# A minibinder against ribonuclease T1

The starting design is a 70-residue minibinder that lays a long helix and a C-terminal loop against ribonuclease T1, a fungal enzyme that cleaves RNA after guanosine. All structures and binding effects here are computed rather than measured, and may be mistaken.

Target sequence: MRLSFTFFLSLIALAVCDTFSCGDTVYSSKKLTTATGEACSLLKKGRSVGRNKYPHEYRNLEKIKLTGSGPYYEFPVFANGEVYDGGSPGPDRVIITKDCKQAGVITHKGASGNSFVTCSPTSVGTLNSQSVFALCFAMMLHAVFA

Starting binder sequence: GIPIIIIMFVYYQFFVRPRERRQQRRHEEYNQRRRQRRRLFRQLGGPLAEALLDALNALDLAPVPKIWLR

The two are predicted to dock like this:
Amino acid sequence: MRLSFTFFLSLIALAVCDTFSCGDTVYSSKKLTTATGEACSLLKKGRSVGRNKYPHEYRNLEKIKLTGSGPYYEFPVFANGEVYDGGSPGPDRVIITKDCKQAGVITHKGASGNSFVTCSPTSVGTLNSQSVFALCFAMMLHAVFA
Amino acid sequence: GIPIIIIMFVYYQFFVRPRERRQQRRHEEYNQRRRQRRRLFRQLGGPLAEALLDALNALDLAPVPKIWLR
Repeated sequence: MRLSFTFFLSLIALAVCDTFSCGDTVYSSKKLTTATGEACSLLKKGRSVGRNKYPHEYRNLEKIKLTGSGPYYEFPVFANGEVYDGGSPGPDRVIITKDCKQAGVITHKGASGNSFVTCSPTSVGTLNSQSVFALCFAMMLHAVFA
Repeated sequence: GIPIIIIMFVYYQFFVRPRERRQQRRHEEYNQRRRQRRRLFRQLGGPLAEALLDALNALDLAPVPKIWLR
């Protein structure tokens, strides 16, 4: 009977460890993967969506640390799970390579002008139960004070 | 130290987050209107409905910072 409480705490900790933060906006790995897949599908077809024609080349003039090798392409990503289809792109982008690999996640939030900065992964470094508990506690304090 | 972290946290919460939240809300509301419009015109169907939808989408400009449009 009491094992269910420990199981719930483990599930909550897992969900928190799989998140990424672009300012106030939190992304799951699934939402990032979905956007990457759509960007890759369009890229392979030589097609684009929206007024600014996403996906399009990202030249990395900001010198952000990206995985893989160029050329890189940017595509909008939304926290609500909707896939970009030509409306407002919002501030957040997933970066992909030509090989359809996710190279990074970037945002206009906190950057000067129209430049980008890296979104912060919540799983940076080694995670243990105390680190997960502290992160969950900090998020609870944030919700109270926000 | 800890006091510096607290000061930066308070500054971020009171001066930066509310503006970003407002911009995020406007962006989401715009995309929601755009999706609703597409659903309605898709129920009508046909090439005239698609042309009208395209025209209305071109006239409804996103009320978001221009810097997000890169």

The site consists mostly of target loops. On the binder helix, Arg17 and Arg21 form salt bridges with target Asp24, while Glu20 and Gln24 meet target Lys109. Binder His27, Tyr30 and Asn31 gather around target Ser88, and binder Arg34, Arg35 and Arg38 face the target's acidic Glu82 and Asp85.

The binder's tail, Ile67 to Arg70, attaches through backbone hydrogen bonds. Its Trp68 rests on target Gly90, Pro91 and His108, and its Arg70 pairs with target Glu62. Each trial edits the incumbent, the best design so far.

## Trial 1: H27I+Q32S

Carrying H27I+Q32S, the binder forms a predicted interaction stronger than that of the starting design. Binder Ile27 stays against target Ser88 and Gly90, giving up histidine's hydrogen bond to Ser88 and its contact with Phe78. Binder position 32 has no steady partner before or after. An aliphatic side chain may suit the exposed backbone of this glycine-rich loop, though neither edit is isolated. Both carry forward.

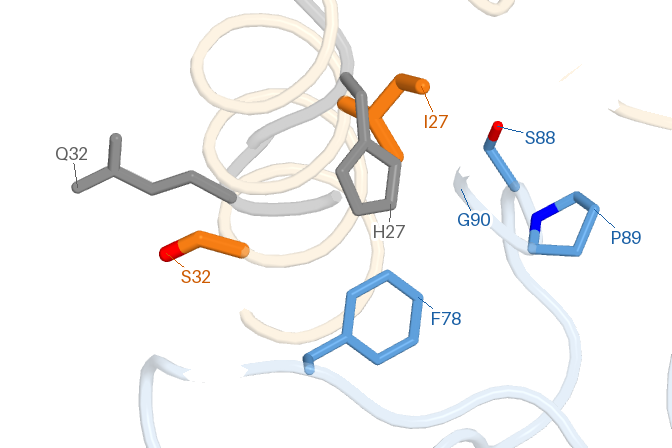
H27I+Q32S near target Phe78, Ser88 and Gly90, with old side chains gray, new ones orange and target residues blue. In every panel, a dashed line is a polar contact in that particular model; the text goes by what most predictions agree on, which may be fewer bonds.

## Trial 2: R38P+R70L

As for R38P+R70L, the binder is predicted to bind far worse, and the incumbent stays. The variant cannot be placed reliably. In the incumbent, Arg38 pairs with target Asp85 and Arg70 with target Glu62. Neither replacement can form a salt bridge, and proline may also distort the helix.

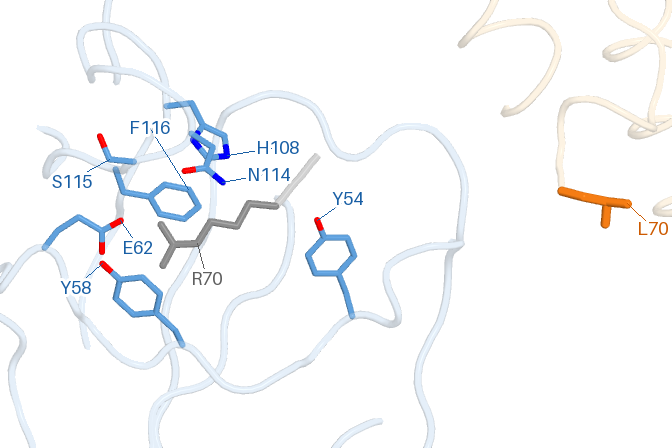
R70L laid onto the earlier pose, near target Tyr54, Glu62, His108 and Phe116.

## Trial 3: E20Q+I27Q+I67W

With E20Q+I27Q+I67W, computed binding comes out far weaker than for the incumbent, which is retained. Beforehand, binder Glu20 touches target Lys109, Ile27 touches target Ser88 and Gly90, and Ile67 touches target Gly113 and Asn114. No dependable pose emerges afterward, so lost charge, added polarity and tryptophan's bulk all remain possible causes.

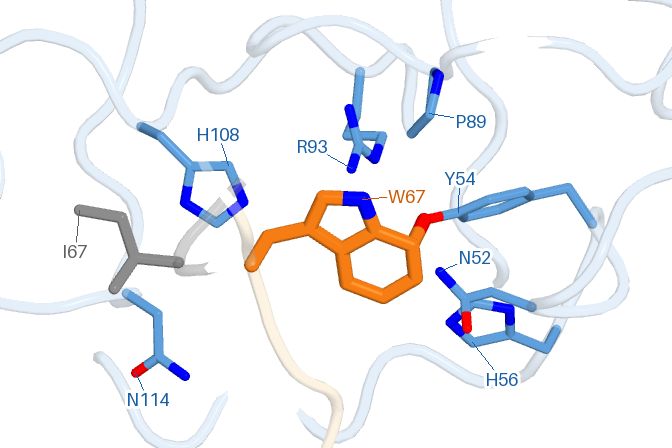
I67W with target Asn52, Tyr54, His108 and Asn114.

## Trial 4: R21M+R34M+R70F

Checked in silico, R21M+R34M+R70F looks like a large downgrade and is dropped. The binder's arginines at these positions form salt bridges with target Asp24, Asp85 and Glu62, respectively. Hydrophobic replacements offer those carboxylates no countercharge, which may be why the variant has no well-defined placement.

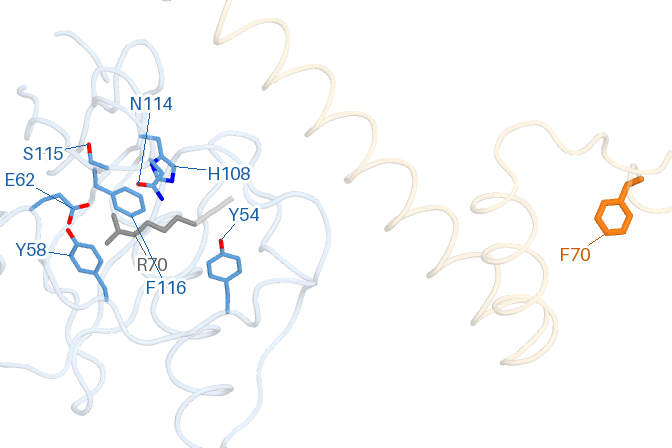
R70F superimposed on the earlier pose, beside target Tyr54, Glu62 and Phe116.

## Trial 5: Q24N+R34N

Carrying Q24N+R34N, the binder forms a far weaker modelled interaction, and the incumbent stands. Binder Gln24 normally hydrogen-bonds to target Thr25, Asp92 and Lys109, while binder Arg34 pairs with target Asp85. Asparagine may be too short for the first role and lacks the charge for the second, although the new pose is too uncertain to confirm this.

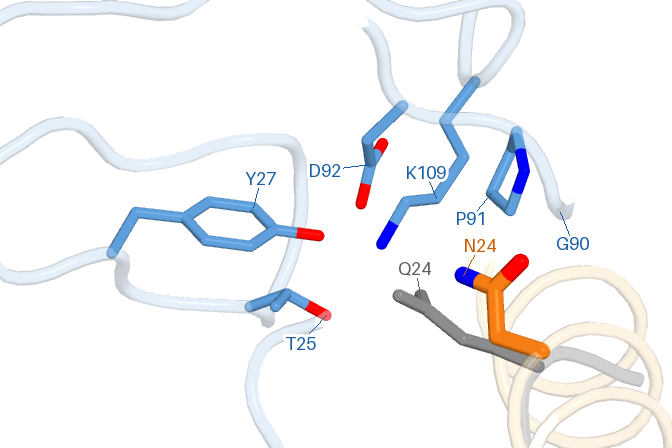
Q24N laid onto the earlier pose, among target Thr25, Asp92 and Lys109.

## Trial 6: N31H+I67S

As for N31H+I67S, predicted binding ends up worse, and neither edit is kept. Binder His31 preserves the hydrogen bond to the target's Ser88 backbone and newly reaches Phe78 and Tyr84. Binder Ser67 keeps its backbone bond to target His108 but loses touch with Gly113, and binder Gln24 leaves target Pro91. The new aromatic neighbors apparently do not repay these losses.

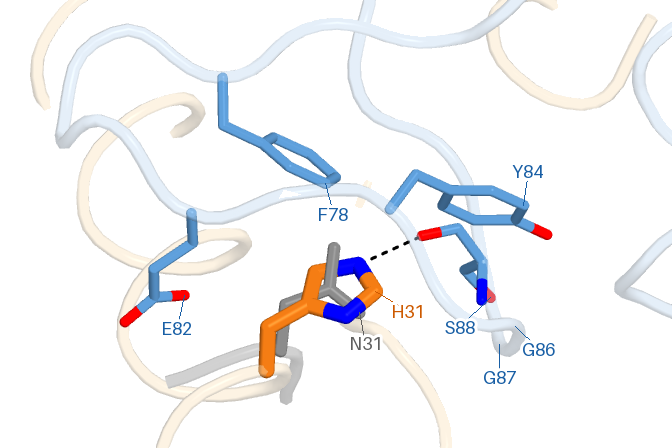
N31H beside target Phe78, Tyr84, Gly87 and Ser88.

## Trial 7: Q24Y+R35H

With Q24Y+R35H, binding is expected to be far weaker, so the incumbent remains. The calculation settles on no convincing arrangement. A tyrosine ring may fit poorly into the polar network around binder Gln24, and a mostly neutral histidine is unlikely to reproduce binder Arg35's salt bridges with target Glu82 and Asp85.

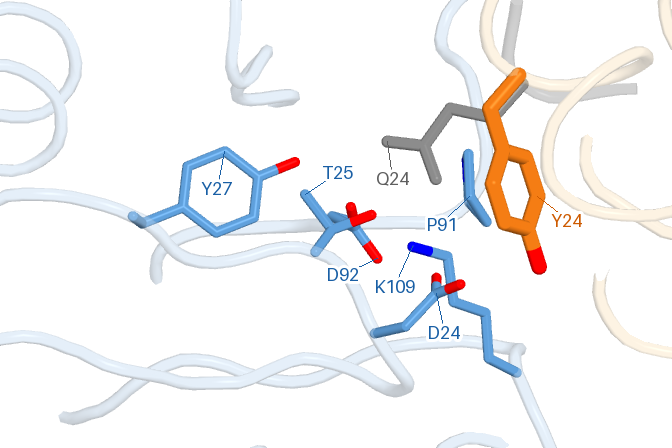
Q24Y with target Thr25, Pro91, Asp92 and Lys109.

## Trial 8: E20K+Y30R

By computation, E20K+Y30R looks like a steep downgrade and is set aside. In the incumbent, Glu20 lies against target Lys109 and Tyr30 against target Ser88. Reversing the charge beside a lysine could cause repulsion, and arginine removes an aromatic face, but there is no trustworthy pose in which to examine either idea.

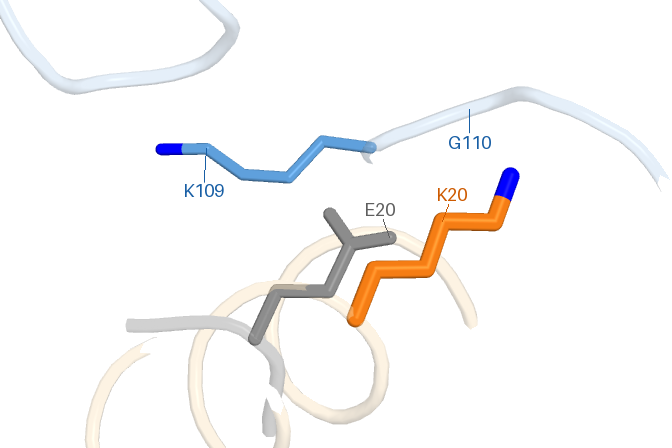
E20K placed on the earlier pose, next to target Lys109 and Gly110.

## Trial 9: Q24N+Y30Q

Carrying Q24N+Y30Q, the binder has a far weaker predicted interaction than the incumbent, which stays. The edits shorten binder Gln24 and remove the ring that covers target Ser88, and the pose is unresolved. Q24N has now fared badly with different partners, suggesting that glutamine's reach matters, without proving it.

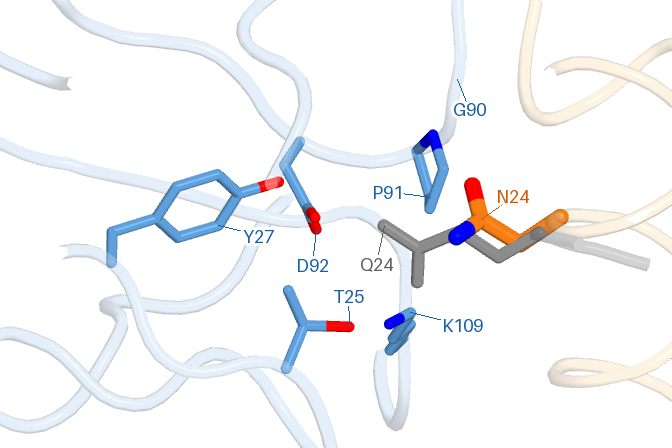
Q24N near target Thr25, Pro91, Asp92 and Lys109.

## Trial 10: R35Q+L69Q

As for R35Q+L69Q, the binder ends up binding better in the model and becomes the incumbent. Binder Gln35 still touches target Glu82 and Asp85, but trades the salt bridges for a hydrogen bond to the Val83 backbone. Binder Gln69 retains leucine's contacts and adds a hydrogen bond to target Asn52.

Elsewhere, binder Glu28, Ser32 and Pro63 gain hydrogen bonds to target Ala79, Glu82 and Ser88, respectively, while binder Ile67 loses target His108 and Asn114. Amides both donate and accept hydrogen bonds, which plausibly suits these polar loops.

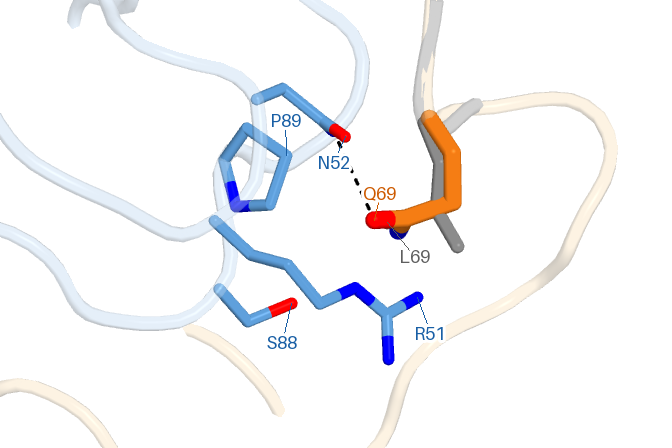
L69Q beside target Arg51, Asn52 and Pro89.

## Trial 11: Y12M+W68F+R70N

With Y12M+W68F+R70N, modelled binding comes out far weaker, and the edits are discarded. Lacking a reliable pose, only the old contacts offer clues. Methionine has no hydroxyl to replace binder Tyr12's bond to target Gly110, phenylalanine offers less surface than binder Trp68 to target Pro91 and His108, and asparagine cannot balance the charge of target Glu62.

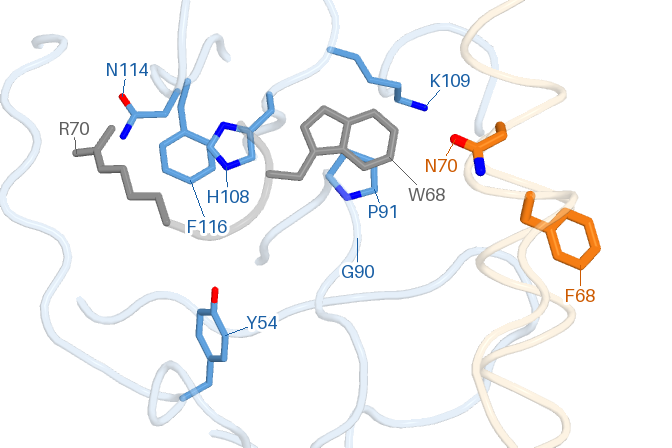
R70N and W68F laid onto the earlier pose, with target Tyr54, Pro91, His108 and Phe116.

## Trial 12: S32D+V64A

Checked in silico, S32D+V64A looks like a wash, leaving the incumbent in place. Binder Ser32 hydrogen-bonds to target Asn80 and Glu82, which aspartate merely grazes. Binder position 64 only brushes the target as either valine or alanine. The serine's bonds may contribute little, perhaps because water can replace them.

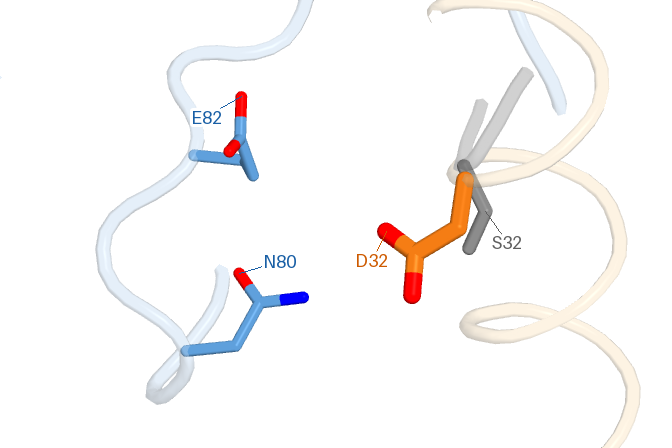
S32D opposite target Asn80 and Glu82.

## Trial 13: R17Y+E20Q+R21A

Carrying R17Y+E20Q+R21A, the binder forms a weaker computed interaction and is not retained. Its salt bridges to target Asp24 disappear: binder Tyr17 leans on target Gln130 instead, and binder Ala21 has no lasting partner. Binder Gln20 still meets target Lys109, but binder Tyr12 loses target Gly110. Lost charge pairing is a likely contributor.

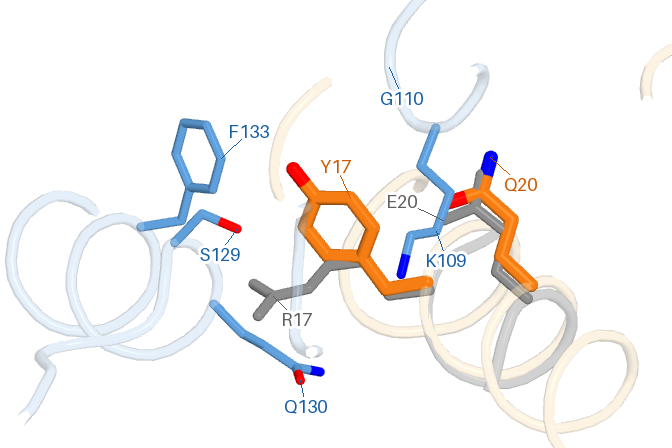
E20Q and R17Y near target Lys109, Gly110 and Gln130, with the old binder laid onto the new pose.

## Trial 14: E20Y+W68M+Q69W

As for E20Y+W68M+Q69W, predicted binding ends up far worse, and the incumbent holds. The edits remove the acid beside target Lys109, the flat indole against target Pro91 and His108, and the amide bonded to target Asn52. The new geometry is uncertain, but a tryptophan one position along evidently does not rescue the combination.

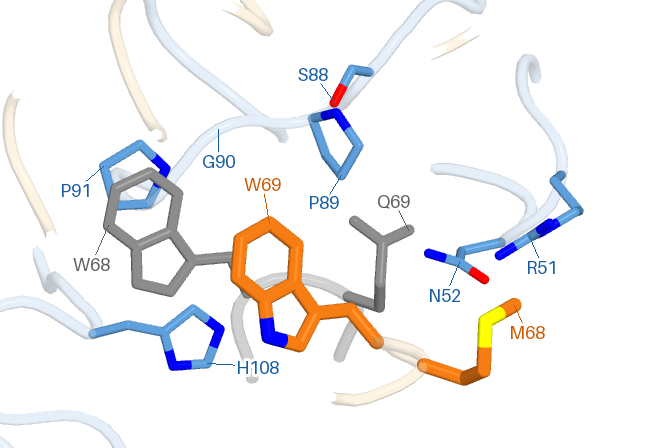
Q69W and W68M superimposed on the earlier pose, near target Asn52, Pro89, Pro91 and His108.

## Trial 15: I2P+I67R

With I2P+I67R, predicted binding comes out stronger than for the incumbent, and both edits carry forward. Where binder Ile67 only rests against target Gly113, arginine hydrogen-bonds to the backbone of target His108, Ala111 and Gly113. A long hydrogen-bond donor suits exposed loop carbonyls, making it the likelier cause. Binder position 2 has no steady contact in either form, though an indirect effect is possible.

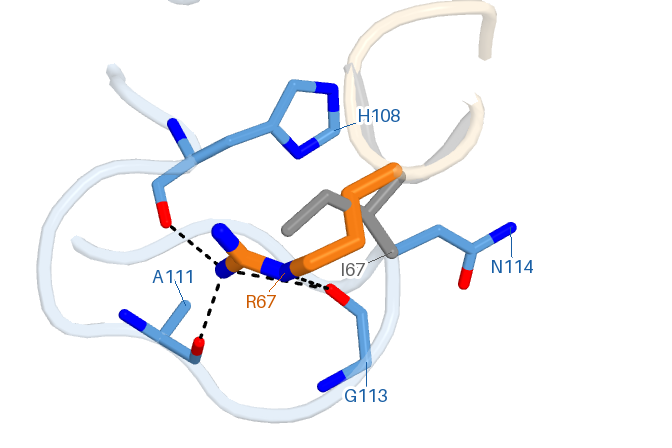
I67R with target His108, Ala111, Gly113 and Asn114.

## Trial 16: Q24L+R34A

In the model, Q24L+R34A looks like a downgrade and is dropped. Binder Leu24 touches target Phe78 but forfeits glutamine's hydrogen bonds to Thr25, Asp92 and Lys109. Binder Ala34 loses the salt bridge to target Asp85 and the packing against Gly86 and Gly87. The added hydrophobic contact seems insufficient to replace the polar ones.

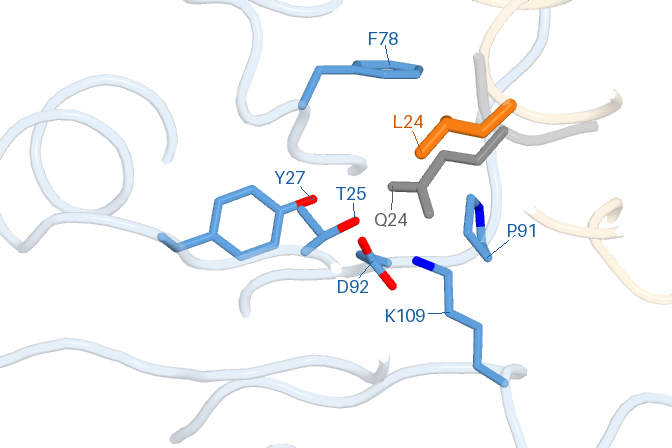
Q24L among target Thr25, Phe78, Asp92 and Lys109.

## Trial 17: Q13E+L44I

Carrying Q13E+L44I, the binder forms a predicted interaction that roughly matches the incumbent's, so neither edit is adopted. Neither binder position engages the target steadily before or after, consistent with the neutral result.

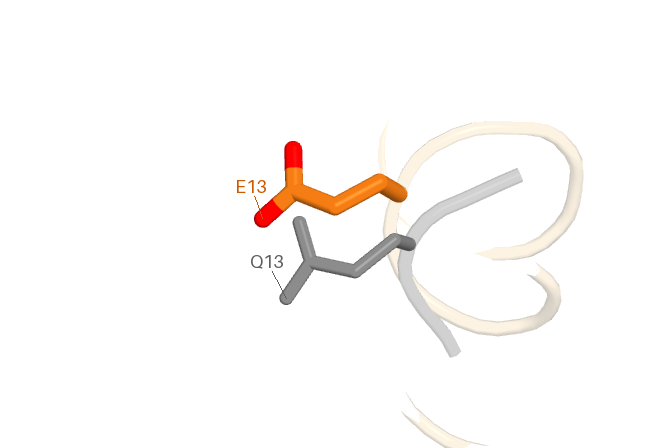
Q13E, with no target residue near enough to draw.

## Trial 18: Q23D+L44I+P63L

As for Q23D+L44I+P63L, the binder is computed to bind better and becomes the incumbent. None of the new residues holds a steady target contact, and binder position 63 loses its backbone bond to target Ser88. Binder Glu20 and Ser32 gain hydrogen bonds to target Gly110 and Asn80, respectively, while binder Arg67 loses those to target His108 and Ala111. These mixed changes do not explain the gain.

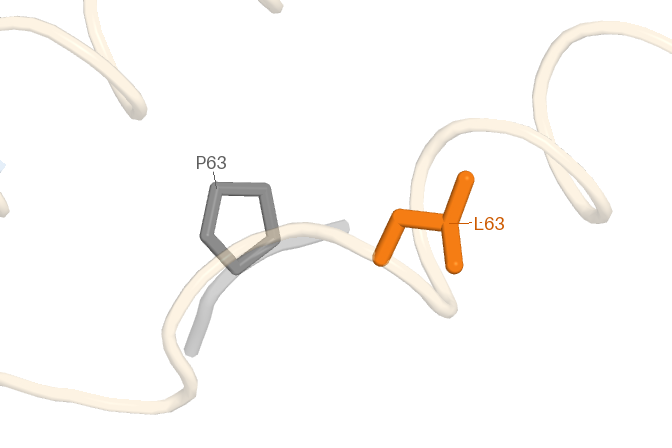
P63L with the old binder laid onto the new pose and no target residue close enough to show.

## Trial 19: I27F+R70V

With I27F+R70V, modelled binding comes out far weaker, and the incumbent stays. The pose shifts, and binder Phe27 adds contacts with target Phe78 and Pro89. Binder Val70 keeps only the backbone bond to target Arg93, losing Tyr54, Glu62, His108, Asn114 and Phe116. Losing this anchor probably matters most, although the larger ring could also displace the helix.

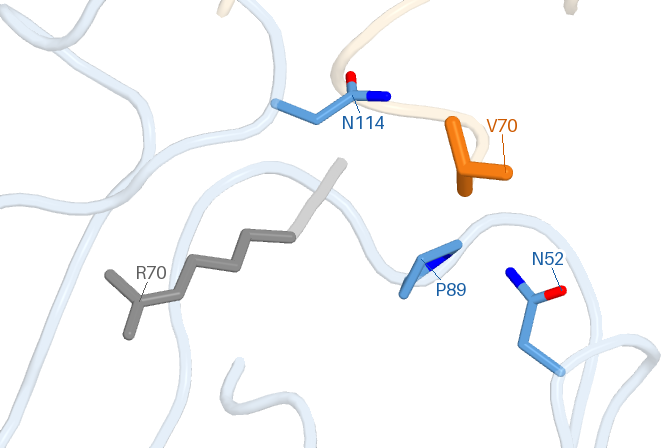
R70V near target Asn52, Pro89 and Asn114, with the old binder laid onto the new pose.

## The final design

The best design is that of trial 18, carrying I2P+Q23D+H27I+Q32S+R35Q+L44I+P63L+I67R+L69Q. It is predicted to bind far better than the start, with a confidently modelled interface.

Final binder sequence: GPPIIIIMFVYYQFFVRPRERRDQRRIEEYNSRRQQRRRLFRQIGGPLAEALLDALNALDLALVPKRWQR

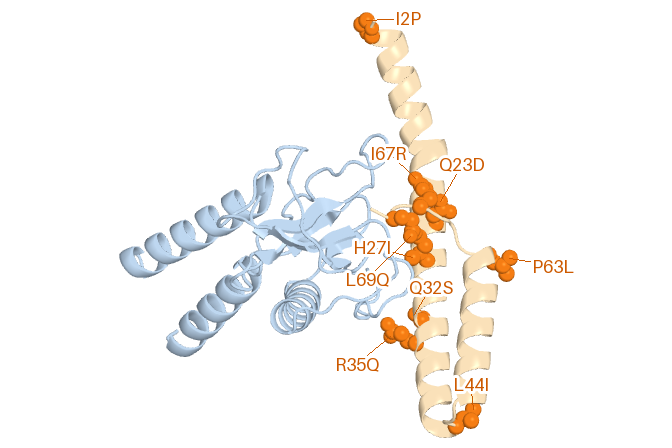
The whole final complex, with the target pale blue, the binder pale orange and side chains that differ from the start as orange spheres.

## What this target wants from a binder

The predictions favor a largely polar binder with an anchored tail, though grouped edits make each assignment an inference. Binder Arg70 supplies charge for target Glu62 and length for packing against His108, Asn114 and Phe116. Binder Trp68 supplies a broad ring for target Gly90, Pro91 and His108. Every variant replacing either fares far worse. Glutamine at binder position 69 and arginine at 67 accompany gains, although their added hydrogen bonds do not persist in the final interface.

Along the binder helix, the predictions favor arginines at 17 and 21 for target Asp24, and at 34 and 38 for target Asp85. They also favor glutamate at 20 beside target Lys109, glutamine at 24 reaching target Asp92 and Lys109, and isoleucine at 27 with asparagine at 31 against the target's Ser88 loop. Not every salt bridge is needed, since neutral glutamine serves at binder position 35 by bonding to the target backbone.

The changes to avoid, on these predictions, are shrinking the binder's tail anchors, shortening Gln24 or removing its amide, placing positive charge beside target Lys109, and trading the remaining interface arginines for uncharged side chains.